# Reading a minibinder's interface with a DUF2087 protein

The surface we are looking at is a patch of helices and neighbouring loops, where hydrophobic side chains lie among acidic and basic ones. It belongs to a DUF2087 domain-containing protein from a Dehalococcoidia bacterium, and a 71-residue minibinder covers it with its first and third helices.

Here is the target: MTTQPNRPEEHIEDPVAALHQRARQLDRLLDDRGRVVRWPKRHKHRQLILDYLIEHIEPRQVMTEREVGALLDSLHTFRDVPLLRRCLVDEGMLERKRDGSAYWRPHRA

And here is the starting binder: MSEEERKEAEEILKEAHKRLFEALVKEAEEKGLGPEKVRELSEEFAEAMEKGAPIAELFVLIIRLIRILKQ

The two are predicted to dock like this:
């Protein structure tokens, strides 16, 4: 439980400091154009990448499989769109129709 | 999460990006690191904020500034 610090519970995590830490972690995984340059072995680092990639899709945006593939292809350098697309779907960050005609970010309550 | 709550969360994240960028600019200026590149990044960041650019674009500009600070 994260509610037991000396500081107010809603502010125990400074959003600016958290963003700074995330940026330092991703800096080693991105090039100057914001493309992911490798797929690391550790799940924690893979999750950082997936969180980064999904932010390039607007919450209300619906895309075809080709459009998702083109976006992901523009955001990484190791030429494995099927891997990244599958990971986003498996992690529940992206949903799709079975025939691949539409992909979207789920609304999470 | 309702549409209204999602928009509020996005604004909070955008403000955090702005605050971090400004803090890093101040640090780079205090250290005299890449003043021309820092100015160019500041102009790009301000333009991105004004046009309502996606948060991912703001994040990439923060990464570029962090790299200047590491020089």
């Amino acid at each position: 439980m994260t509610t037991q610090p000396n500081r107010p519970e809603e502010h125990i995590e400074d959003p600016v400091a958290a963003l700074h830490q995330r940026a330092r972690q991703l800096d080693r995984l991105l090039d100057d154009r914001g493309r992911v340059v490798r797929w690391p072995k550790r799940h924690k680092h893979r999750q950082l990448i997936l969180d980064y990639l999904i932010e390039h899709i607007e919450p209300r945006q619906v895309m075809t499989e080709r459009e998702v593939g083109a976006l992901l292809d523009s955001l990484h350098t190791f030429r494995d769109v099927p891997l990244l697309r599958r990971c986003l779907v498996d992690e529940g960050m992206l949903e799709r129709k079975r025939d691949g005609s539409a992909y979207w970010r789920p609304h999470r309550a | 999460m309702s549409e209204e709550e999602r928009k509020e969360a996005e604004e909070i994240l955008k403000e955090a990006h702005k605050r971090l960028f400004e803090a890093l600019v101040k640090e780079a200026e205090e250290k005299g690191l890449g003043p021309e590149k820092v100015r160019e990044l500041s102009e790009e960041f301000a333009e991105a904020m004004e046009k309502g650019a996606p948060i991912a674009e703001l994040f990439v500009l923060i990464i570029r500034l962090i790299r200047i600070l590491k020089q």

Binder helix 1 lies over the target's P15, V16, L19 and H20, while helix 3 runs across the target's Y52, A23 and D27. Every structure and every change in binding I describe is computed, not measured. Each mutant is built on the running best and compared with it.

## 1. R67Y

After R67Y, the binder is predicted to show a large loss in affinity relative to the running best, our starting design. Binder R67, on helix 3, forms salt bridges with the target's D27 and D32, hydrogen-bonds to the backbone of its D27 and L30, and rests against its D31. With tyrosine, no reliable complex emerges. A neutral ring presumably cannot replace a flexible, positive hydrogen-bond donor among these acids.

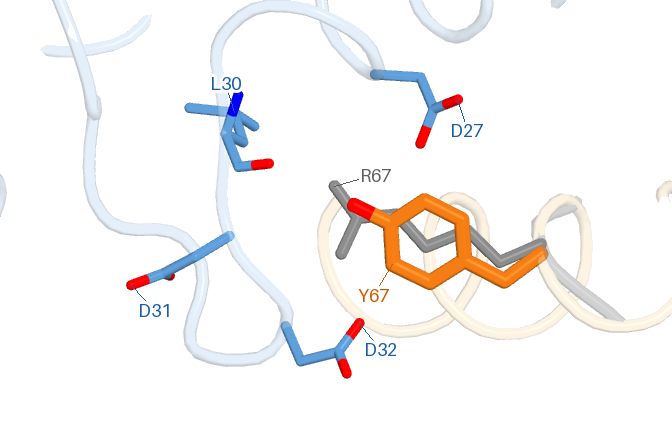
R67Y laid onto the earlier pose near target D27, L30, D31 and D32, with the old side chain gray, the new one orange and target residues blue. In every panel, a dashed line is a polar contact in that particular model; only those that persist from model to model count as bonds in the text.

## 2. M1P

The change is M1P, and the predicted hold on the target is tighter. The binder's first methionine only grazes the target's R108 and A109, and proline makes no lasting contact, so the contacts don't explain the gain. We carry M1P forward.

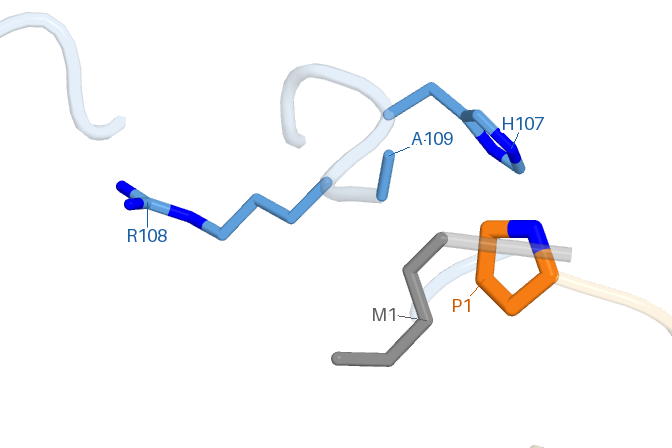
M1P with target H107, R108 and A109.

## 3. V60Q

If I had to sum up the prediction for V60Q in a word, it'd be neutral. Binder V60, on helix 3, sits against the target's G34, whereas glutamine reaches the target's Y52 and hydrogen-bonds to it. Other contacts shuffle too, and binder R64 loses its bond to the backbone of target D32. Gains and losses may cancel, and we keep valine.

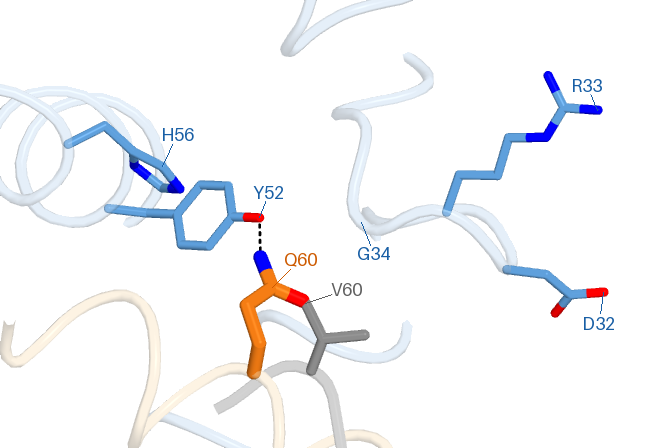
V60Q with target D32, G34 and Y52.

## 4. P1D/L20I/I62V

P1D/L20I/I62V, applied to this binder, is predicted to yield a much looser binder, with no dependable placement on the target. Binder P1 has no stable contact and I62 only brushes the target's L19 and A23, but binder L20 nestles against the target's V16, L19 and H20. Isoleucine branches closer to the backbone and might fit there poorly, though we cannot separate the three mutations.

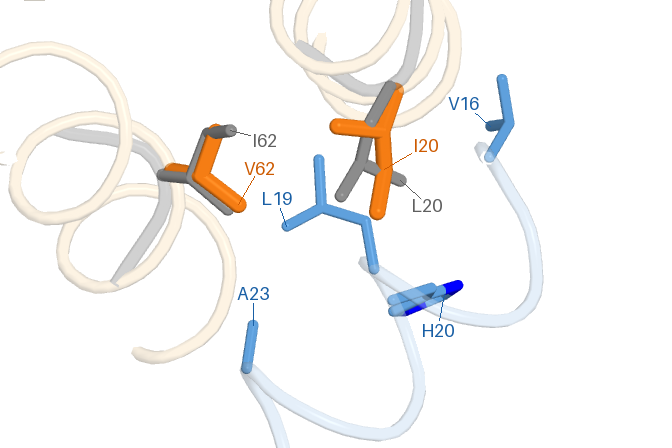
L20I and I62V laid onto the earlier pose near target V16, L19, H20 and A23.

## 5. L20H/I66Y/R67L

Following L20H/I66Y/R67L, this binder is expected to bind far more weakly. Histidine brings polarity to the binder's hydrophobic contact at position 20, tyrosine adds bulk where I66 meets target A23, and leucine removes the charge facing target D27 and D32. The modelled complex becomes uncertain, and any of the three could contribute.

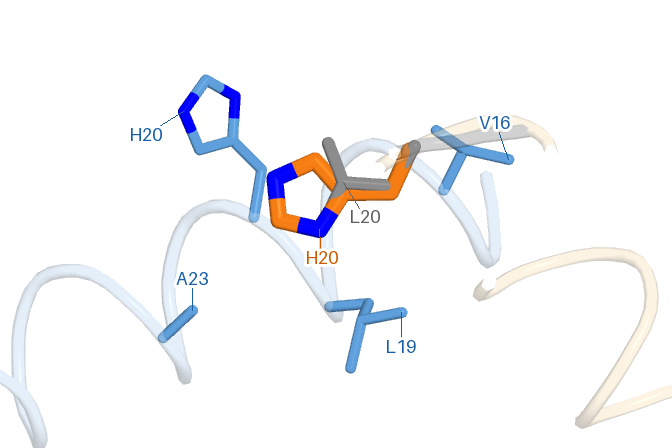
L20H laid onto the earlier pose near target V16, L19, H20 and A23.

## 6. F59Y

After F59Y, we see a predicted loss in affinity. Binder F59, on helix 3, lies among the target's L19, R22, A23, L26 and Y52. Tyrosine keeps most of those neighbours and hydrogen-bonds to R22, but binder A16 loses touch with target P15. Perhaps the new bond does not repay the cost of fitting a hydroxyl into this largely hydrophobic site.

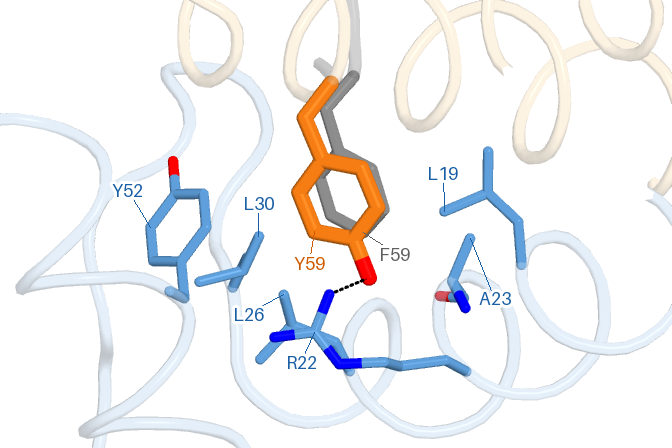
F59Y with target L19, R22, A23, L26 and Y52.

## 7. R67F

Now the change is R67F, and the computed hold is much looser. Phenylalanine leans on the target's L30 and G34, but arginine's salt bridges and backbone hydrogen bonds are gone. The binder shifts, and its A56 and I63 leave target H56 and D27, respectively. As with tyrosine, a ring seems a poor substitute for that polar network.

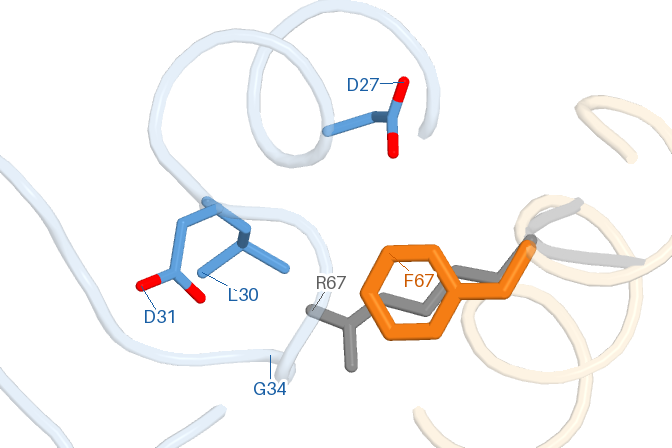
R67F, with the old binder laid onto the new pose, near target D27, L30, D31 and G34.

## 8. H17E

In a word, the prediction for H17E is worse. Both histidine and glutamate at this position on binder helix 1 touch the target's L19, so the contacts alone give no explanation. A negative charge may be less welcome than a ring beside leucine.

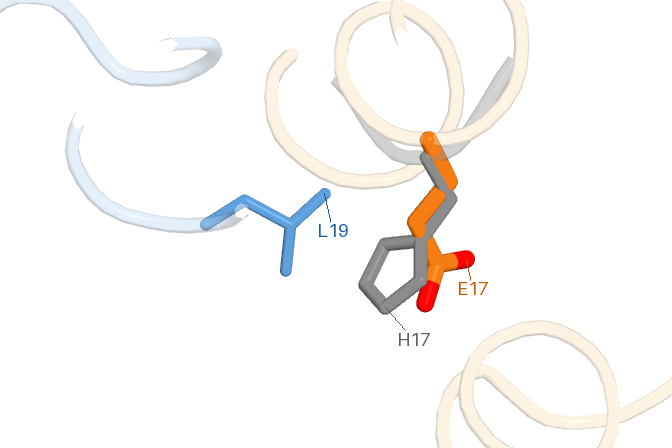
H17E with target L19.

## 9. A56P

A56P, applied to the running best, yields a binder predicted to be tighter. Binder A56 touches the target's H56, and proline keeps that contact while adding the target's E55. We are near the start of helix 3, where a helix can tolerate proline, so the ring may add contact surface at little structural cost. A56P joins M1P in the running best.

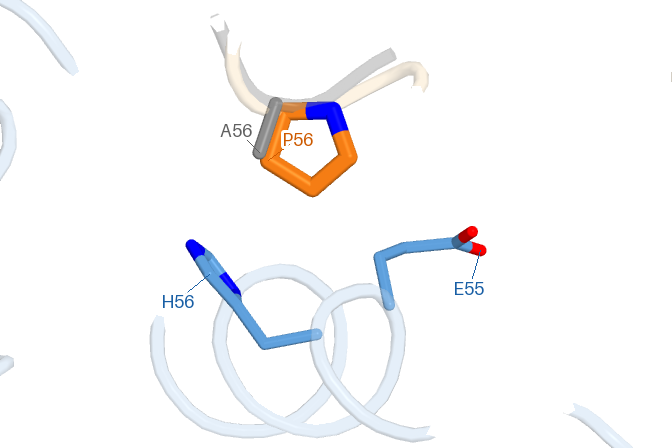
A56P with target E55 and H56.

## 10. F59M/I63H/R67F

Following F59M/I63H/R67F, predicted binding is far weaker, and the binder finds no convincing position. Three contacts on its helix 3 change together: F59 in the hydrophobic site, I63 against target A23 and D27, and R67 at the acidic patch. R67F is very costly alone, so we learn little about the other two.

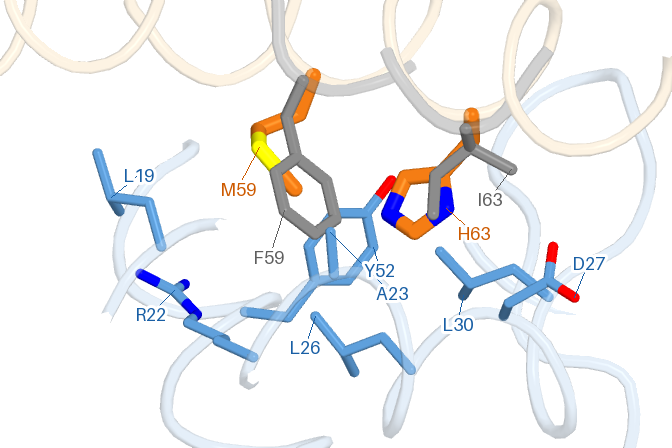
F59M and I63H with target L19, A23, L26, D27 and Y52.

## 11. E10I

After E10I, the binder shows a steep drop in computed affinity. In the starting design, E10 on binder helix 1 lies near the target's E58, so you might expect removing its charge to help. Yet in this comparison neither glutamate nor isoleucine holds a contact with the target, and the interface leaves the loss unexplained.

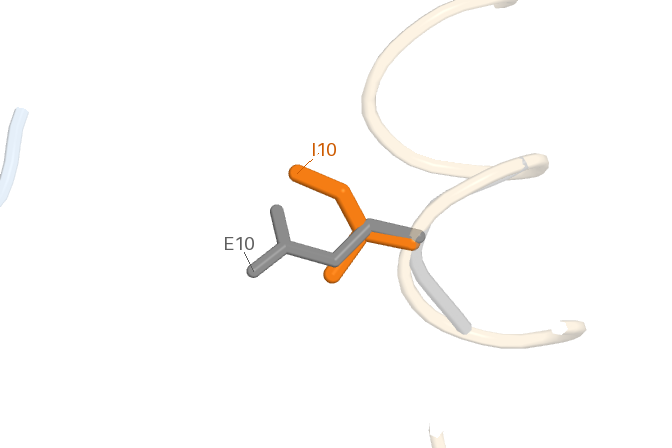
E10I, with the old binder laid onto the new pose and no target residue close enough to draw.

## 12. P1L

With P1L as the change, the predicted hold is neither tighter nor looser. In the current running best, binder P1 does rest on the target's R108 and A109, while leucine makes no persistent contact. That suggests these terminal contacts count for little. Proline stays.

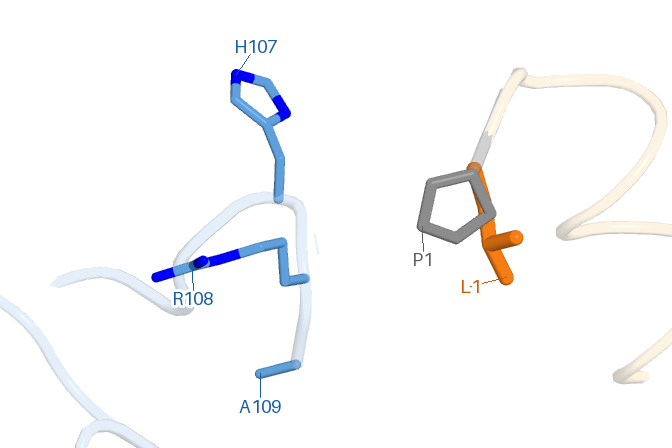
P1L with target H107, R108 and A109.

## 13. E3D/R67F/K70E

I'd sum up the prediction for E3D/R67F/K70E as much worse. The binder shifts, its position 3 loses a faint contact with target R60, and F67 merely skims target D32. Binder K70 pairs with target D27, whereas glutamate finds target R24 but puts a negative charge beside D27. Losing both positive partners of D27 plausibly hurts, although R67F alone could account for a large loss.

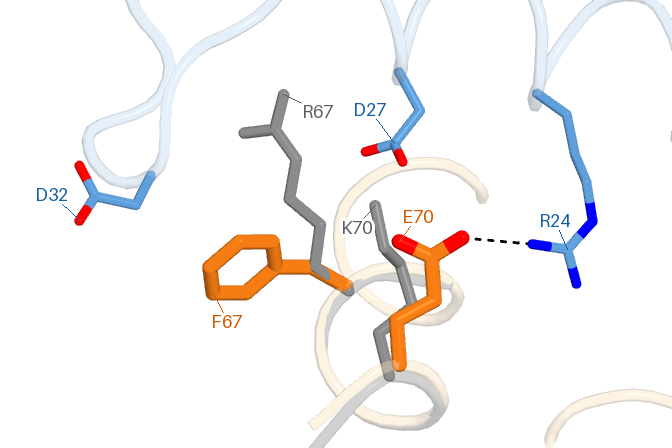
R67F and K70E, with the old binder laid onto the new pose, near target R24, D27 and D32.

## 14. R6I/A16I/F59L

R6I/A16I/F59L, applied to this binder, is expected to yield a tighter one. At binder position 6, isoleucine keeps the contact with target P59 and removes a positive charge near target R60, while giving up contacts with the target's P106 and H107. Binder I16 extends alanine's contact with target P15 to V16 and L19.

Binder L59 touches less than phenylalanine does, retaining target A23 and Y52, and binder I63 now reaches target L26. Fuller packing on helix 1 and less repulsion could explain the gain, but no mutation is isolated. All three go forward.

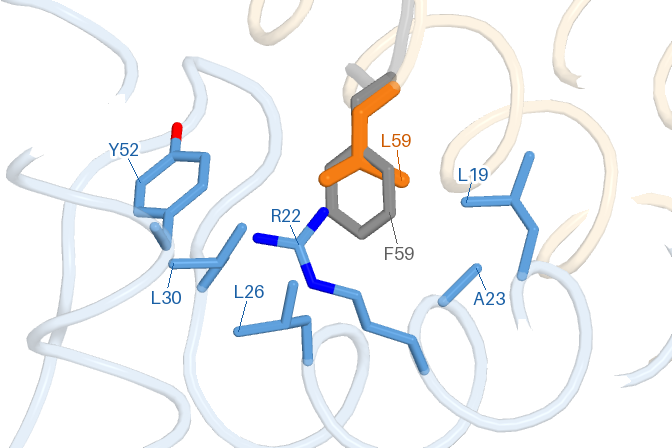
F59L with target L19, R22, A23, L26 and Y52.

## 15. I63W

Following I63W, the binder is predicted to bind much more weakly. Binder I63 fits against the target's A23, L26 and D27. Tryptophan leaves A23, reaches L30 and Y52, and hydrogen-bonds to D27. But the whole binder moves, its I6, P56 and L59 losing target P59, H56 and Y52, respectively. The ring is probably too large, making its own contacts at the expense of others.

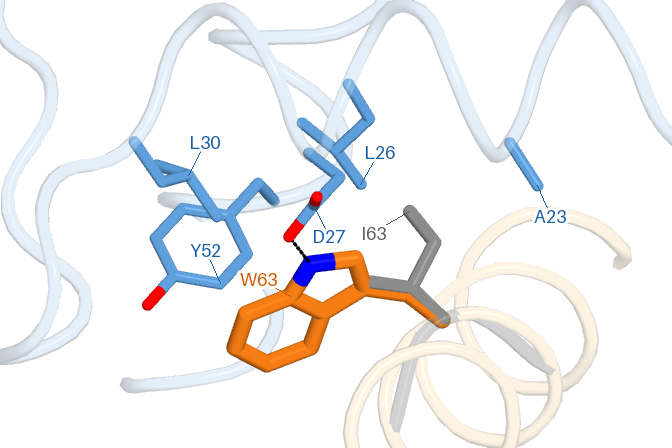
I63W, with the old binder laid onto the new pose, near target A23, L26, D27, L30 and Y52.

## 16. I6V/L20H/L59F

After I6V/L20H/L59F, predicted affinity falls sharply, and no trustworthy complex forms. Valine shortens the binder side chain facing target P59, and phenylalanine returns beside target A23 and Y52. Histidine again replaces the leucine on target V16, L19 and H20. I suspect that mutation, but we never see it alone.

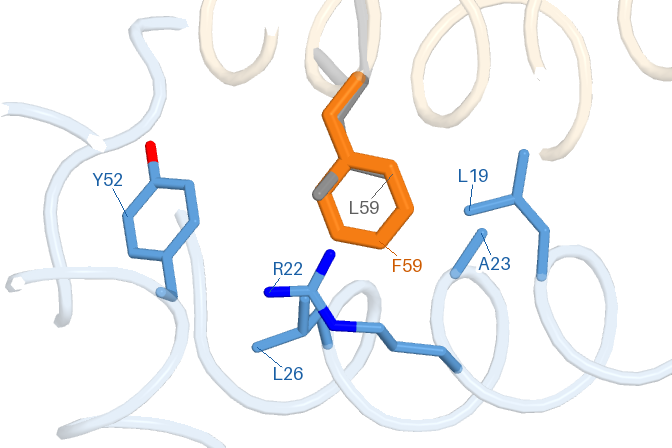
L59F laid onto the earlier pose near target L19, R22, A23, L26 and Y52.

## 17. R19V/L20W/R64N

The change is R19V/L20W/R64N, and the modelled hold is far looser. Binder position 19 loses target V16, position 64 loses its hydrogen bond to the backbone of target D32, and W20 meets target A17 instead of leucine's usual partners. The binder shifts, forming some new contacts while its I16 leaves target P15 and V16. Tryptophan's bulk may drive this, though the shorter side chains could also matter.

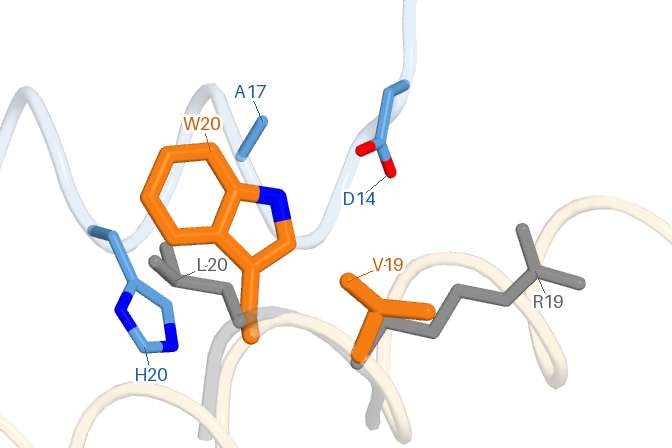
L20W and R19V, with the old binder laid onto the new pose, near target D14, A17 and H20.

## What this target wants

The best design overall carries M1P/R6I/A16I/A56P/F59L. It is predicted to bind far better than the starting design, with a confidently modelled interface.

Its sequence is: PSEEEIKEAEEILKEIHKRLFEALVKEAEEKGLGPEKVRELSEEFAEAMEKGAPIPELLVLIIRLIRILKQ

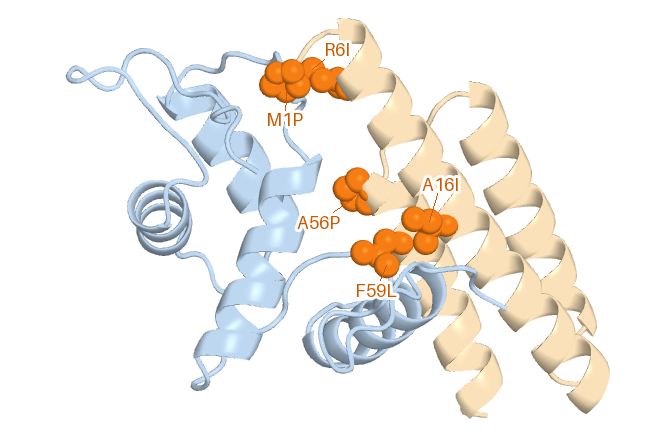
The final complex, with the target pale blue, the binder pale orange and side chains that differ from the start as orange spheres.

The predictions favor a polar anchor beside closely fitted hydrophobic contacts. The anchor is binder R67, which engages the target's D27, D32 and nearby backbone, and neither aromatic replacement is tolerated. Binder K70 and R64 support it, though neither is tested alone.

For packing, they favor medium-sized aliphatic side chains: binder I16 and L20 over the target's V16 and L19, and binder L59 and I63 around its A23, L26 and Y52. The evidence for I16, L20 and L59, as for I6 against target P59, comes only from combined mutations. Proline suits binder position 56, facing target E55 and H56, while positions 1 and 60 allow some choice.

They disfavor tryptophan at binder position 63, tyrosine at 59, glutamate at 17 and, for reasons the contacts don't reveal, isoleucine at 10. Above all, they favor side chains that preserve the surrounding fit, since an extra hydrogen bond at position 59, 60 or 63 brings no predicted gain.